Researcher: The target is a DUF4494 domain-containing protein from Odoribacteraceae.

Target sequence: MFNTLFYPTTMNRKEYLIAQGNVQKDVSALAETLKTQLAVFPEAIKVGEELKVIGFKGETLNDLYLICTRGEDEEVYELKYTILTRKSQDGLTTPSEIPCNETVQEKYKDKLQFIYSIAKNMFVPALVELLLDKTIVLAGEKEVPATFHGVATKTKIKKFALIME

Starting minibinder: SSEEEERKELEEFAKKLIKDFIKFIEAIIKKYGDKLPKEFIDSLKAIRDKMKEVYEEVGEYNYEELEKLVDEIRELRQYYREELNELLAQ

Structure prediction before any mutation:
Amino acid sequence: MFNTLFYPTTMNRKEYLIAQGNVQKDVSALAETLKTQLAVFPEAIKVGEELKVIGFKGETLNDLYLICTRGEDEEVYELKYTILTRKSQDGLTTPSEIPCNETVQEKYKDKLQFIYSIAKNMFVPALVELLLDKTIVLAGEKEVPATFHGVATKTKIKKFALIME
Amino acid sequence: SSEEEERKELEEFAKKLIKDFIKFIEAIIKKYGDKLPKEFIDSLKAIRDKMKEVYEEVGEYNYEELEKLVDEIRELRQYYREELNELLAQ
């Protein structure tokens, strides 16, 4: 039922993925290797950057993606929902403990609803209703320790907010 | 079976992501190895070496493990790209 969500860019998404694959095949230099990485994994969302949610892909919370556009060129960006709700591996850092960036807070004032808080216990149809055709912003982030198969590394826990009208 | 075919497709995708991530790391080391903090370069090398080990093990992963691995690779790549950009801006 709700798994038959019509993404506004469904046809464009398939063409987009094919184009990404073709670009990868043509790259051979160091700079071109970095560009290929951008084409497959676009730049991370920066604090203060807005994303317009134009569609969804997936059936469960664990495989849900928000289909977004970013920037004036309306570049398609697929944002995995679990990124919006991820907490640190030790559980001690959640999006709610991350302060909203001062510039973001000043720009939007009382129009921010922090997604980690408002999306708690929602299932997919409710999230679609909450977020479809809305704008979200990366309001803050925090670097925390992490591991990858026993190797020490770091990751960023991200605080996203819904911009209310 | 259809389930094994789906697992094999995800395995091949994960292998591609690992290879691409290793190339990404090696490109950074080659271009910036003498210019960036040793701690950052050492972190990249440790992750690269672990990725080479994981590459040889993915054939034994089930579907959930492959999905988690793909997510982990994407997050690591975003982290190291962000950190690289911050270091280069200094």
């Amino acid at each position: 039922m709700f798994n038959t969500l019509f993404y506004p860019t469904t046809m464009n998404r398939k063409e987009y993925l094919i184009a990404q694959g073709n670009v990868q095949k043509d790259v051979s230099a160091l700079a071109e290797t970095l560009k290929t990485q951008l084409a497959v994994f676009p730049e991370a969302i920066k604090v203060g950057e807005e994303l317009k949610v134009i569609g969804f892909k997936g059936e469960t919370l664990n495989d849900l993606y928000l289909i977004c556009t970013r920037g004036e060129d309306e570049e398609v960006y697929e944002l995995k929902y679990t990124i919006l709700t991820r907490k640190s591996q030790d559980g001690l850092t959640t999006p709610s403990e991350i302060p909203c960036n001062e510039t973001v807070q000043e720009k939007y004032k009382d129009k921010l609803q922090f997604i980690y808080s408002i999306a708690k216990n929602m299932f997919v149809p409710a999230l679609v209703e909450l977020l479809l055709d809305k704008t979200i912003v990366l309001a803050g982030e925090k670097e925390v320790p992490a591991t990858f198969h026993g190797v020490a590394t770091k990751t960023k826990i991200k605080k996203f907010a819904l911009i209310m009208e | 079976s259809s389930e094994e075919e789906e697992r094999k497709e995800l395995e091949e995708f994960a292998k591609k992501l690992i290879k691409d991530f290793i190339k990404f790391i090696e490109a950074i080391i080659k271009k910036y190895g003498d210019k960036l903090p040793k701690e950052f370069i050492d972190s990249l090398k440790a992750i690269r070496d672990k990725m080479k080990e994981v590459y040889e093990e993915v054939g034994e992963y089930n579907y959930e493990e492959l999905e988690k691995l793909v997510d982990e690779i994407r997050e690591l790549r975003q982290y190291y790209r962000e950190e690289l950009n911050e270091l280069l801006a200094q």

Modeller: All structures and binding outcomes here are computed predictions, not experimental measurements.

Researcher: What happens with binder Asp71 to Gln and Tyr79 to Trp, in helix 3?

Modeller: Predicted binding is greatly reduced. Asp71 originally forms a salt bridge with target Lys80, while Tyr79 hydrogen-bonds to target Glu143 and lies against Lys154. The variant cannot be placed reliably, and neither change can be blamed alone.

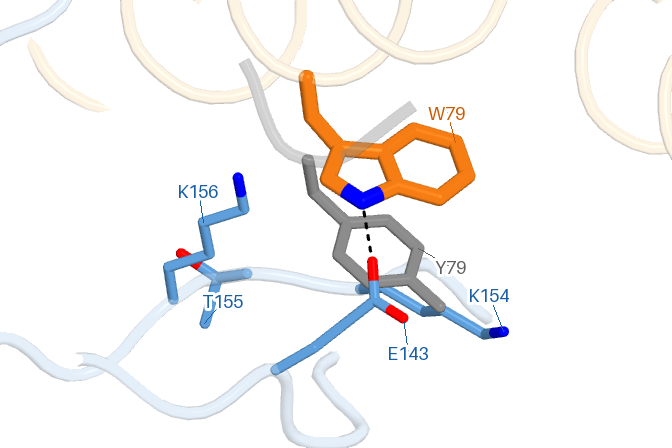
Binder Tyr79 to Trp, with the old side chain gray, the new one orange, and target Glu143, Lys154, Thr155 and Lys156 blue. Only one of the repeated predictions is pictured each time, with dashes for its possible hydrogen bonds; the text follows the consensus of the predictions, so the two can differ.

Researcher: And binder Glu86 to Gln, near the end of helix 3?

Modeller: Predicted binding is essentially unchanged. Neither side chain holds a lasting contact with the target, so the charge seems to matter little here. The starting design stays.

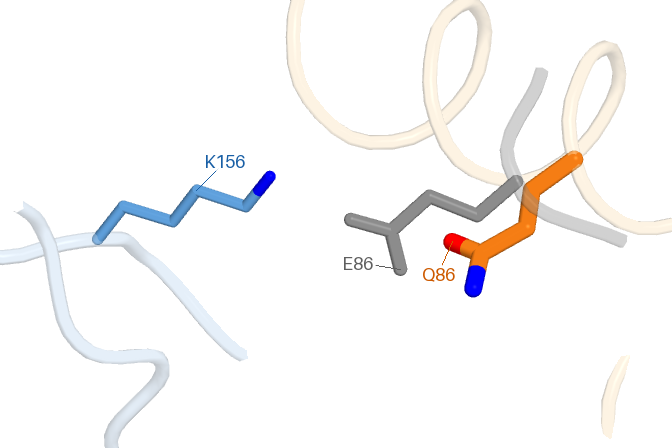
Binder Glu86 to Gln, with target Lys156.

Researcher: What about binder Met51 to Trp, in helix 2?

Modeller: Computed binding goes down sharply. Met51 rests against target Phe148, whereas the variant has no dependable placement. A rigid indole probably cannot fit where flexible methionine does.

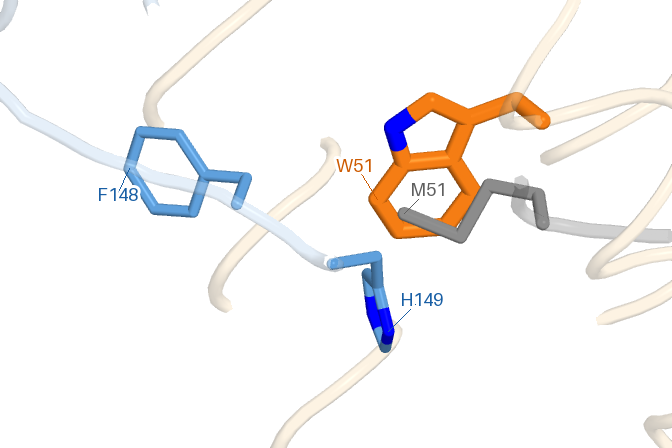
Binder Met51 to Trp, with target Phe148 and His149.

Researcher: How does binder Glu86 to His fare?

Modeller: Predicted binding stays about level, so the change is not kept. Histidine, like glutamate, finds no steady partner. The binder shifts and its Arg81 gains a hydrogen bond to the backbone of target Phe41, without evident benefit.

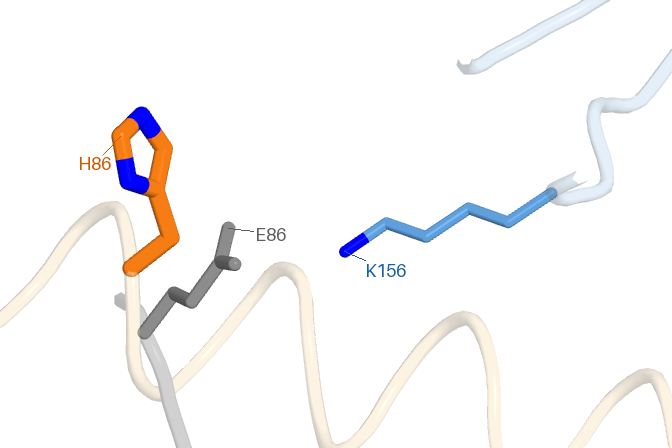
Binder Glu86 to His, with target Lys156.

Researcher: And binder Glu72 to Leu, in helix 3?

Modeller: Predicted binding is much weaker. Glu72 lies against target Phe148, and with leucine no reliable complex emerges. A hydrophobic residue might seem suited to that ring, so the contacts leave this unexplained.

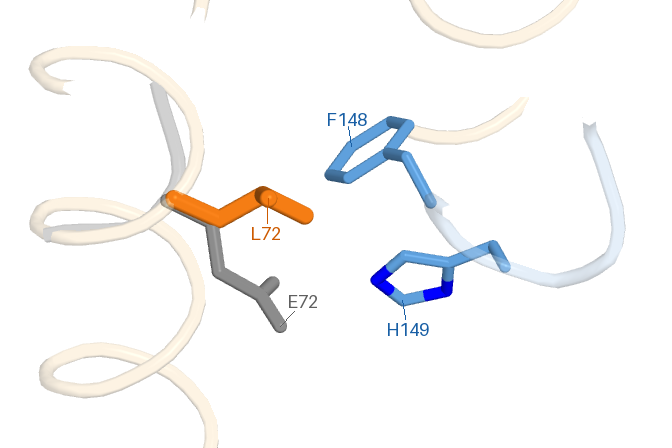
Binder Glu72 to Leu, with target Phe148 and His149.

Researcher: What does binder Arg77 to Tyr do, in the same helix?

Modeller: It is predicted to strengthen binding, and this variant becomes the running best. Arginine touches target Phe41, while tyrosine reaches Leu38 too, suggesting that an aromatic ring suits this hydrophobic patch better. The pose adjusts, bringing helix 1 against target Thr36 and Gln37, though binder Ile47 leaves target Val151.

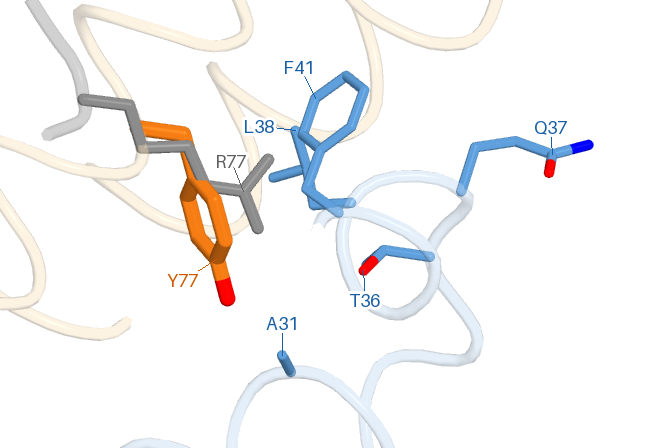
Binder Arg77 to Tyr, with target Gln37, Leu38 and Phe41.

Researcher: What about binder Leu69 to Trp with Leu76 to Phe, both in helix 3?

Modeller: Computed binding goes down steeply. Both positions still touch target Phe148, with Trp69 adding target His149 and Phe76 adding target Ala146 and Thr153. However, binder Asp20 loses its hold on target Thr36, Gln37 and Leu38. The larger rings may gain local contact at the expense of the overall fit.

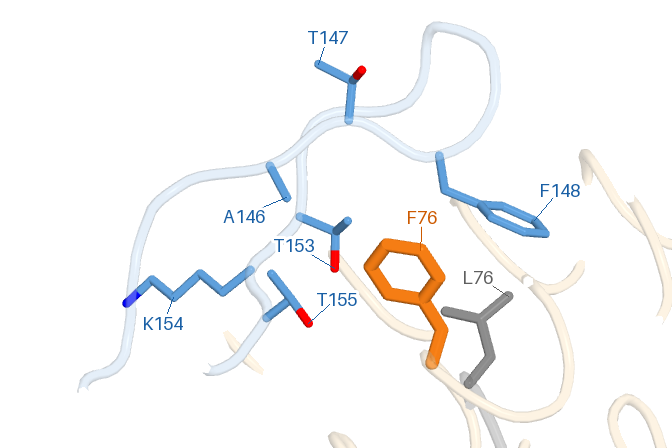
Binder Leu76 to Phe, with target Ala146, Phe148 and Thr153.

Researcher: And binder Arg74 to Trp, also in helix 3?

Modeller: Predicted binding is reduced. Tryptophan meets target Phe41 just as arginine does, but the binder moves, its Leu17 losing target Phe41 and its Asp20 losing target Thr36 and Gln37. The bulky ring may displace helix 1.

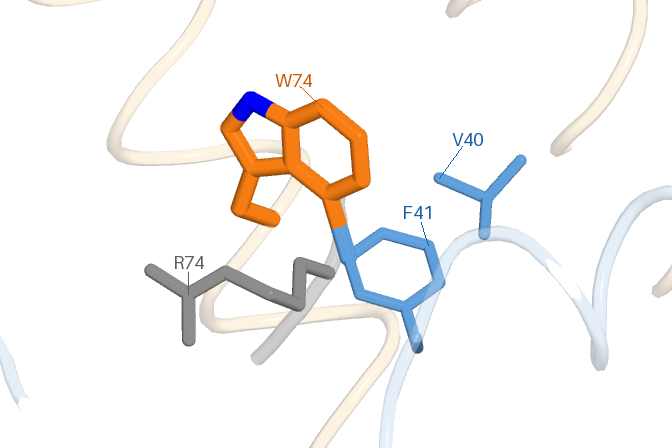
Binder Arg74 to Trp, with target Val40 and Phe41.

Researcher: How about binder Asp71 to Thr with Arg74 to Tyr?

Modeller: The pair is predicted to weaken binding. Tyr74 touches target Pro42 as well as Phe41. Thr71 merely rests against target Lys80, giving up aspartate's salt bridge there and its hydrogen bond to target Tyr65. Those polar losses could explain the result, but helix 1 contacts also rearrange and neither change is isolated.

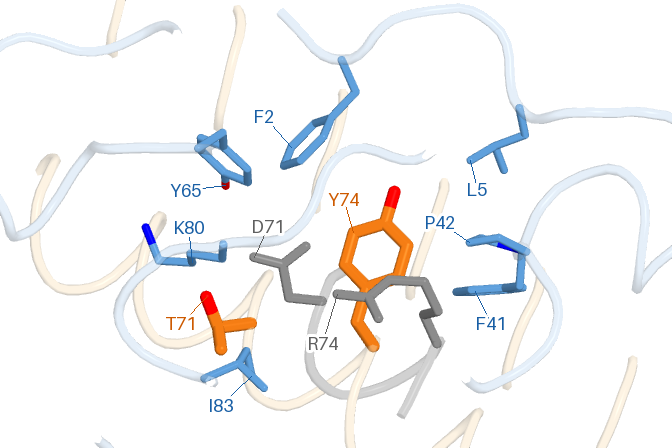
Binder Arg74 to Tyr and Asp71 to Thr, with target Phe41, Pro42, Tyr65 and Lys80.

Researcher: What follows from binder Tyr77 to Arg with Asn85 to Pro, in helix 3?

Modeller: Predicted binding is far weaker. Position 77 loses its steady contacts with target Leu38 and Phe41, position 85 moves from target Val27 to Phe41, and helix 1 sheds contacts. Proline lacks the backbone hydrogen-bond donor a helix uses, so distortion may compound the loss of the ring.

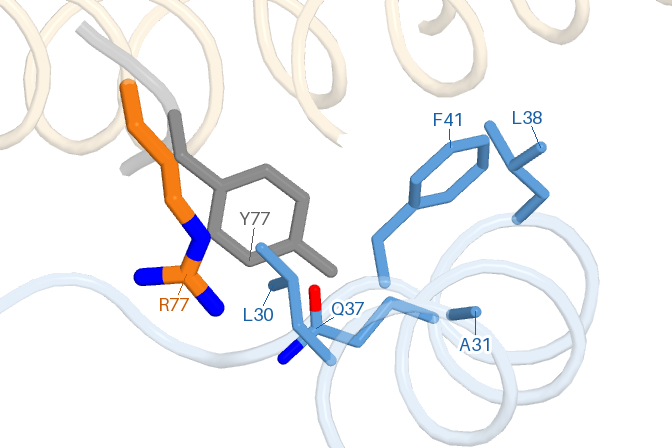
Binder Tyr77 to Arg, with target Gln37, Leu38 and Phe41.

Researcher: And binder Arg74 to Leu with Leu84 to Pro, in that helix too?

Modeller: Computed binding goes down. Arg74 and Leu84 sit against target Phe41 and Val27, respectively. Afterwards, Leu74 only grazes target Tyr65 and Lys80, and Pro84 just brushes target Phe41. Looser packing or a disturbed helix could be responsible.

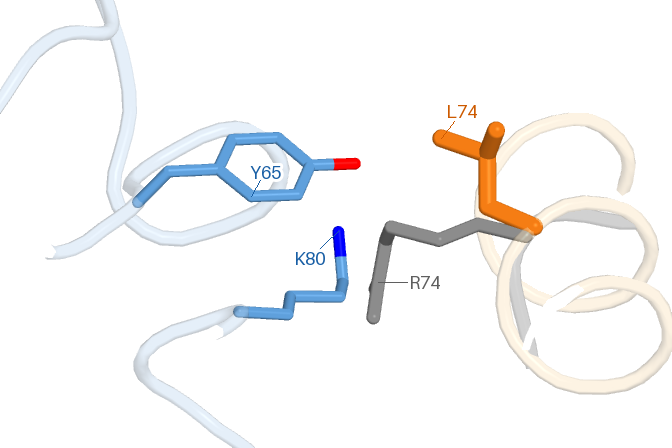
Binder Arg74 to Leu, with target Tyr65 and Lys80.

Researcher: What about binder Leu76 to Lys with Tyr79 to Val?

Modeller: Predicted binding is severely reduced, and the variant has no trustworthy placement. Lysine puts a charge where leucine meets target Phe148. Valine cannot supply tyrosine's hydrogen bond to target Glu143 and offers less surface to target Lys154 and Lys156. Either could be costly.

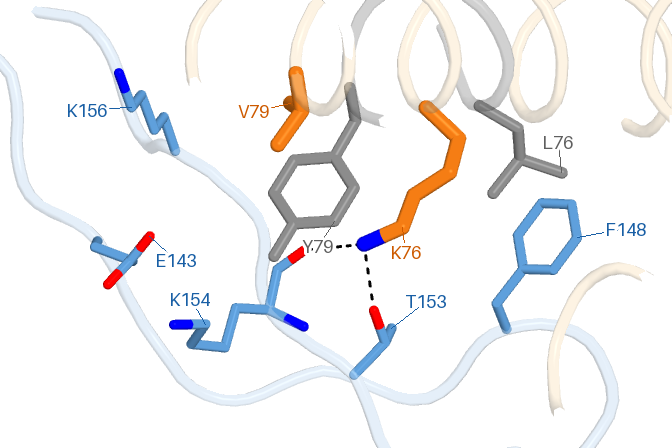
Binder Leu76 to Lys and Tyr79 to Val, with target Glu143, Phe148 and Lys154.

Researcher: And binder Lys50 to Arg in helix 2, with Glu75 to Lys in helix 3?

Modeller: Together they are predicted to weaken binding greatly. Arg50 keeps lysine's contacts with target Phe148, His149 and Val151 and adds a hydrogen bond to the His149 backbone. Lys75, however, replaces a salt bridge to target Arg86 with a like-charge pairing. Repulsion is the likelier cause, though it is not tested alone.

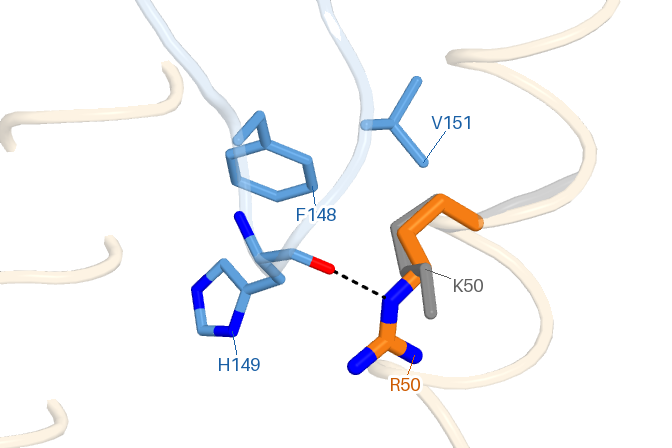
Binder Lys50 to Arg, with target Phe148, His149 and Val151.

Researcher: What about binder Tyr61 to Trp in a loop, with Glu83 to Lys in helix 3?

Modeller: Predicted binding is improved, and both changes join Tyr77 in the running best. Trp61 settles against target His149, which tyrosine only skims. Lys83 turns a like-charge pairing with target Glu143 into a salt bridge. Better packing and better charge matching may both contribute.

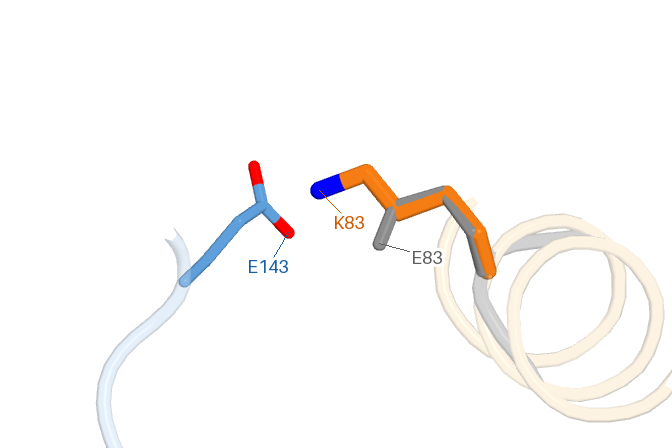
Binder Glu83 to Lys, with target Glu143.

Researcher: How does binder Glu12 to Met in helix 1 fare, with Tyr79 to Trp?

Modeller: Computed binding hardly moves, and neither is kept. Position 12 has no steady target contact either way. Trp79 preserves the hydrogen bond to target Glu143 and the contact with Lys154, although binder Lys83 loses its salt bridge. This tolerance points to Asp71 to Gln as the first variant's problem, but the backgrounds differ.

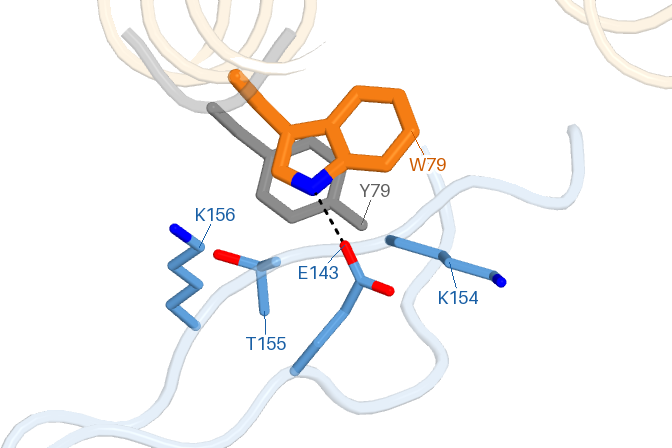
Binder Tyr79 to Trp, with target Glu143 and Lys154.

Researcher: And binder Tyr77 to Arg on its own?

Modeller: Predicted binding is weaker, so tyrosine stays. Arginine retains target Phe41 but loses Leu38 as the pose shifts. This supports the inference that the ring helps by spanning both hydrophobic residues.

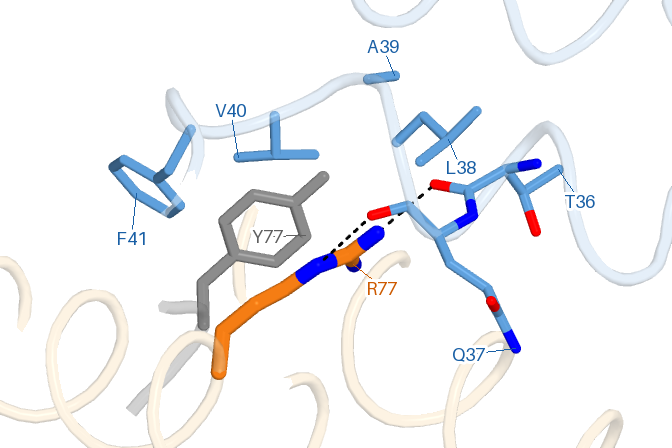
Binder Tyr77 to Arg, with target Leu38 and Phe41.

Researcher: What about binder Tyr63 to Gln with Glu75 to Arg, in helix 3?

Modeller: Computed binding goes far down, leaving no convincing pose. Tyr63 has no steady target contact, whereas Glu75 pairs with target Arg86. A positive charge at 75 is again suspect, though losing Tyr63 might affect the binder's own fold.

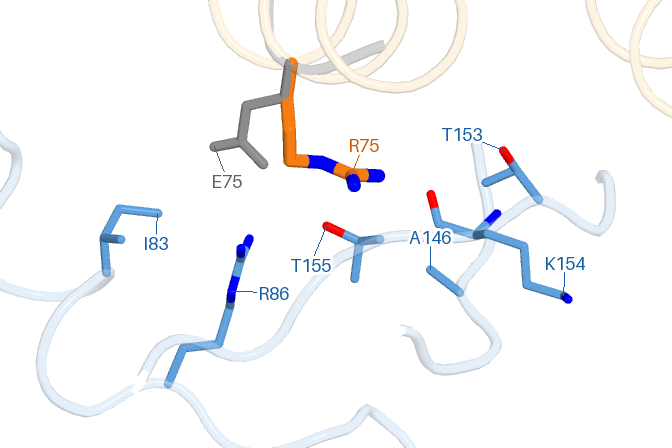
Binder Glu75 to Arg, with target Ile83, Arg86 and Thr155.

Researcher: And binder Asp20 to Ala in helix 1, with Ser43 to Glu in helix 2?

Modeller: Predicted binding is stronger, and both are carried forward. In the preceding design, Asp20 only brushes target Leu34 and Gln37, while the small, nonpolar Ala20 nestles against target Leu38. Binder position 43 trades a glancing contact with target Ala152 for a salt bridge to target Lys154. The pose shifts too, with binder Tyr80 moving its hydrogen bond from target Thr153 to the Lys154 backbone. The credit cannot be divided between the changes.

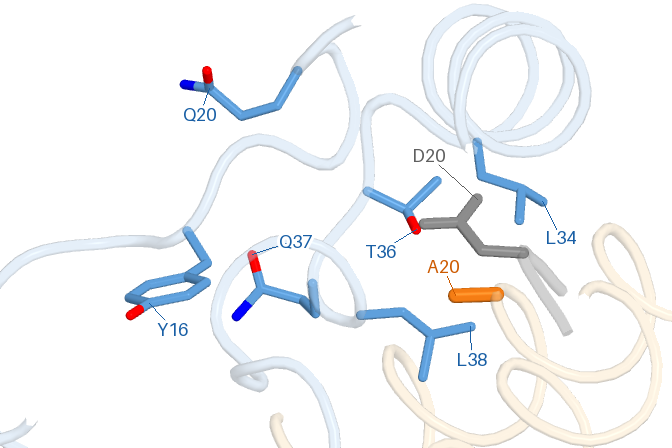
Binder Asp20 to Ala, with target Leu34, Gln37 and Leu38.

Researcher: Which design is best overall?

Modeller: The one combining Asp20 to Ala, Ser43 to Glu, Tyr61 to Trp, Arg77 to Tyr and Glu83 to Lys. Its predicted binding is far stronger than the starting design's, and its interface is modelled with confidence.

Final sequence: SSEEEERKELEEFAKKLIKAFIKFIEAIIKKYGDKLPKEFIDELKAIRDKMKEVYEEVGEWNYEELEKLVDEIRELYQYYREKLNELLAQ

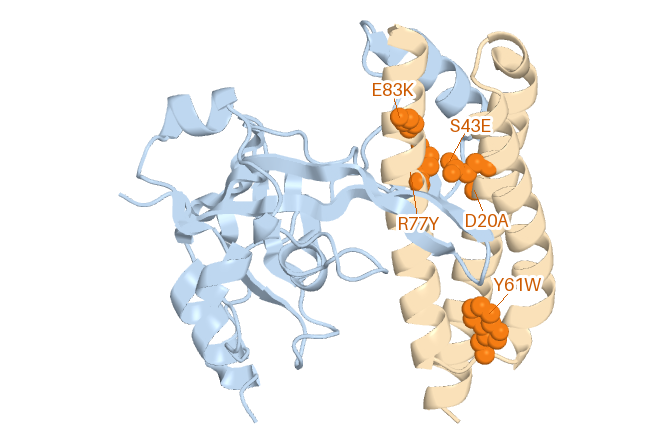
The final complex, with the target pale blue, the binder pale orange and side chains that differ from the start as orange spheres.

Researcher: What does this target want from a binder?

Modeller: The predictions favor covering two hydrophobic patches. Target Leu38 and Phe41 take binder Leu17, Ala20, Phe24 and an aromatic Tyr77, the only gain isolated by a single change. Nearby, binder position 74 does best as arginine among the variants tried. The patch around target Phe148 and His149 takes binder Met51, Val54, Leu69 and Leu76, all moderately sized and nonpolar, along with Lys50, Trp61 and Glu72.

Around these, the predictions favor complementary charges: binder Glu43, Asp71 and Glu75 facing target Lys154, Lys80 and Arg86, respectively, and binder Lys83 facing target Glu143. Binder position 79 suits an aromatic side chain that can hydrogen-bond to that same glutamate.

They disfavor tryptophan at binder positions 51 and 74, and leucine at 72. Paired changes also argue, less directly, against enlarging 69 and 76 together, removing the acid at 71, placing a positive charge at 75 or 76, and putting proline in helix 3.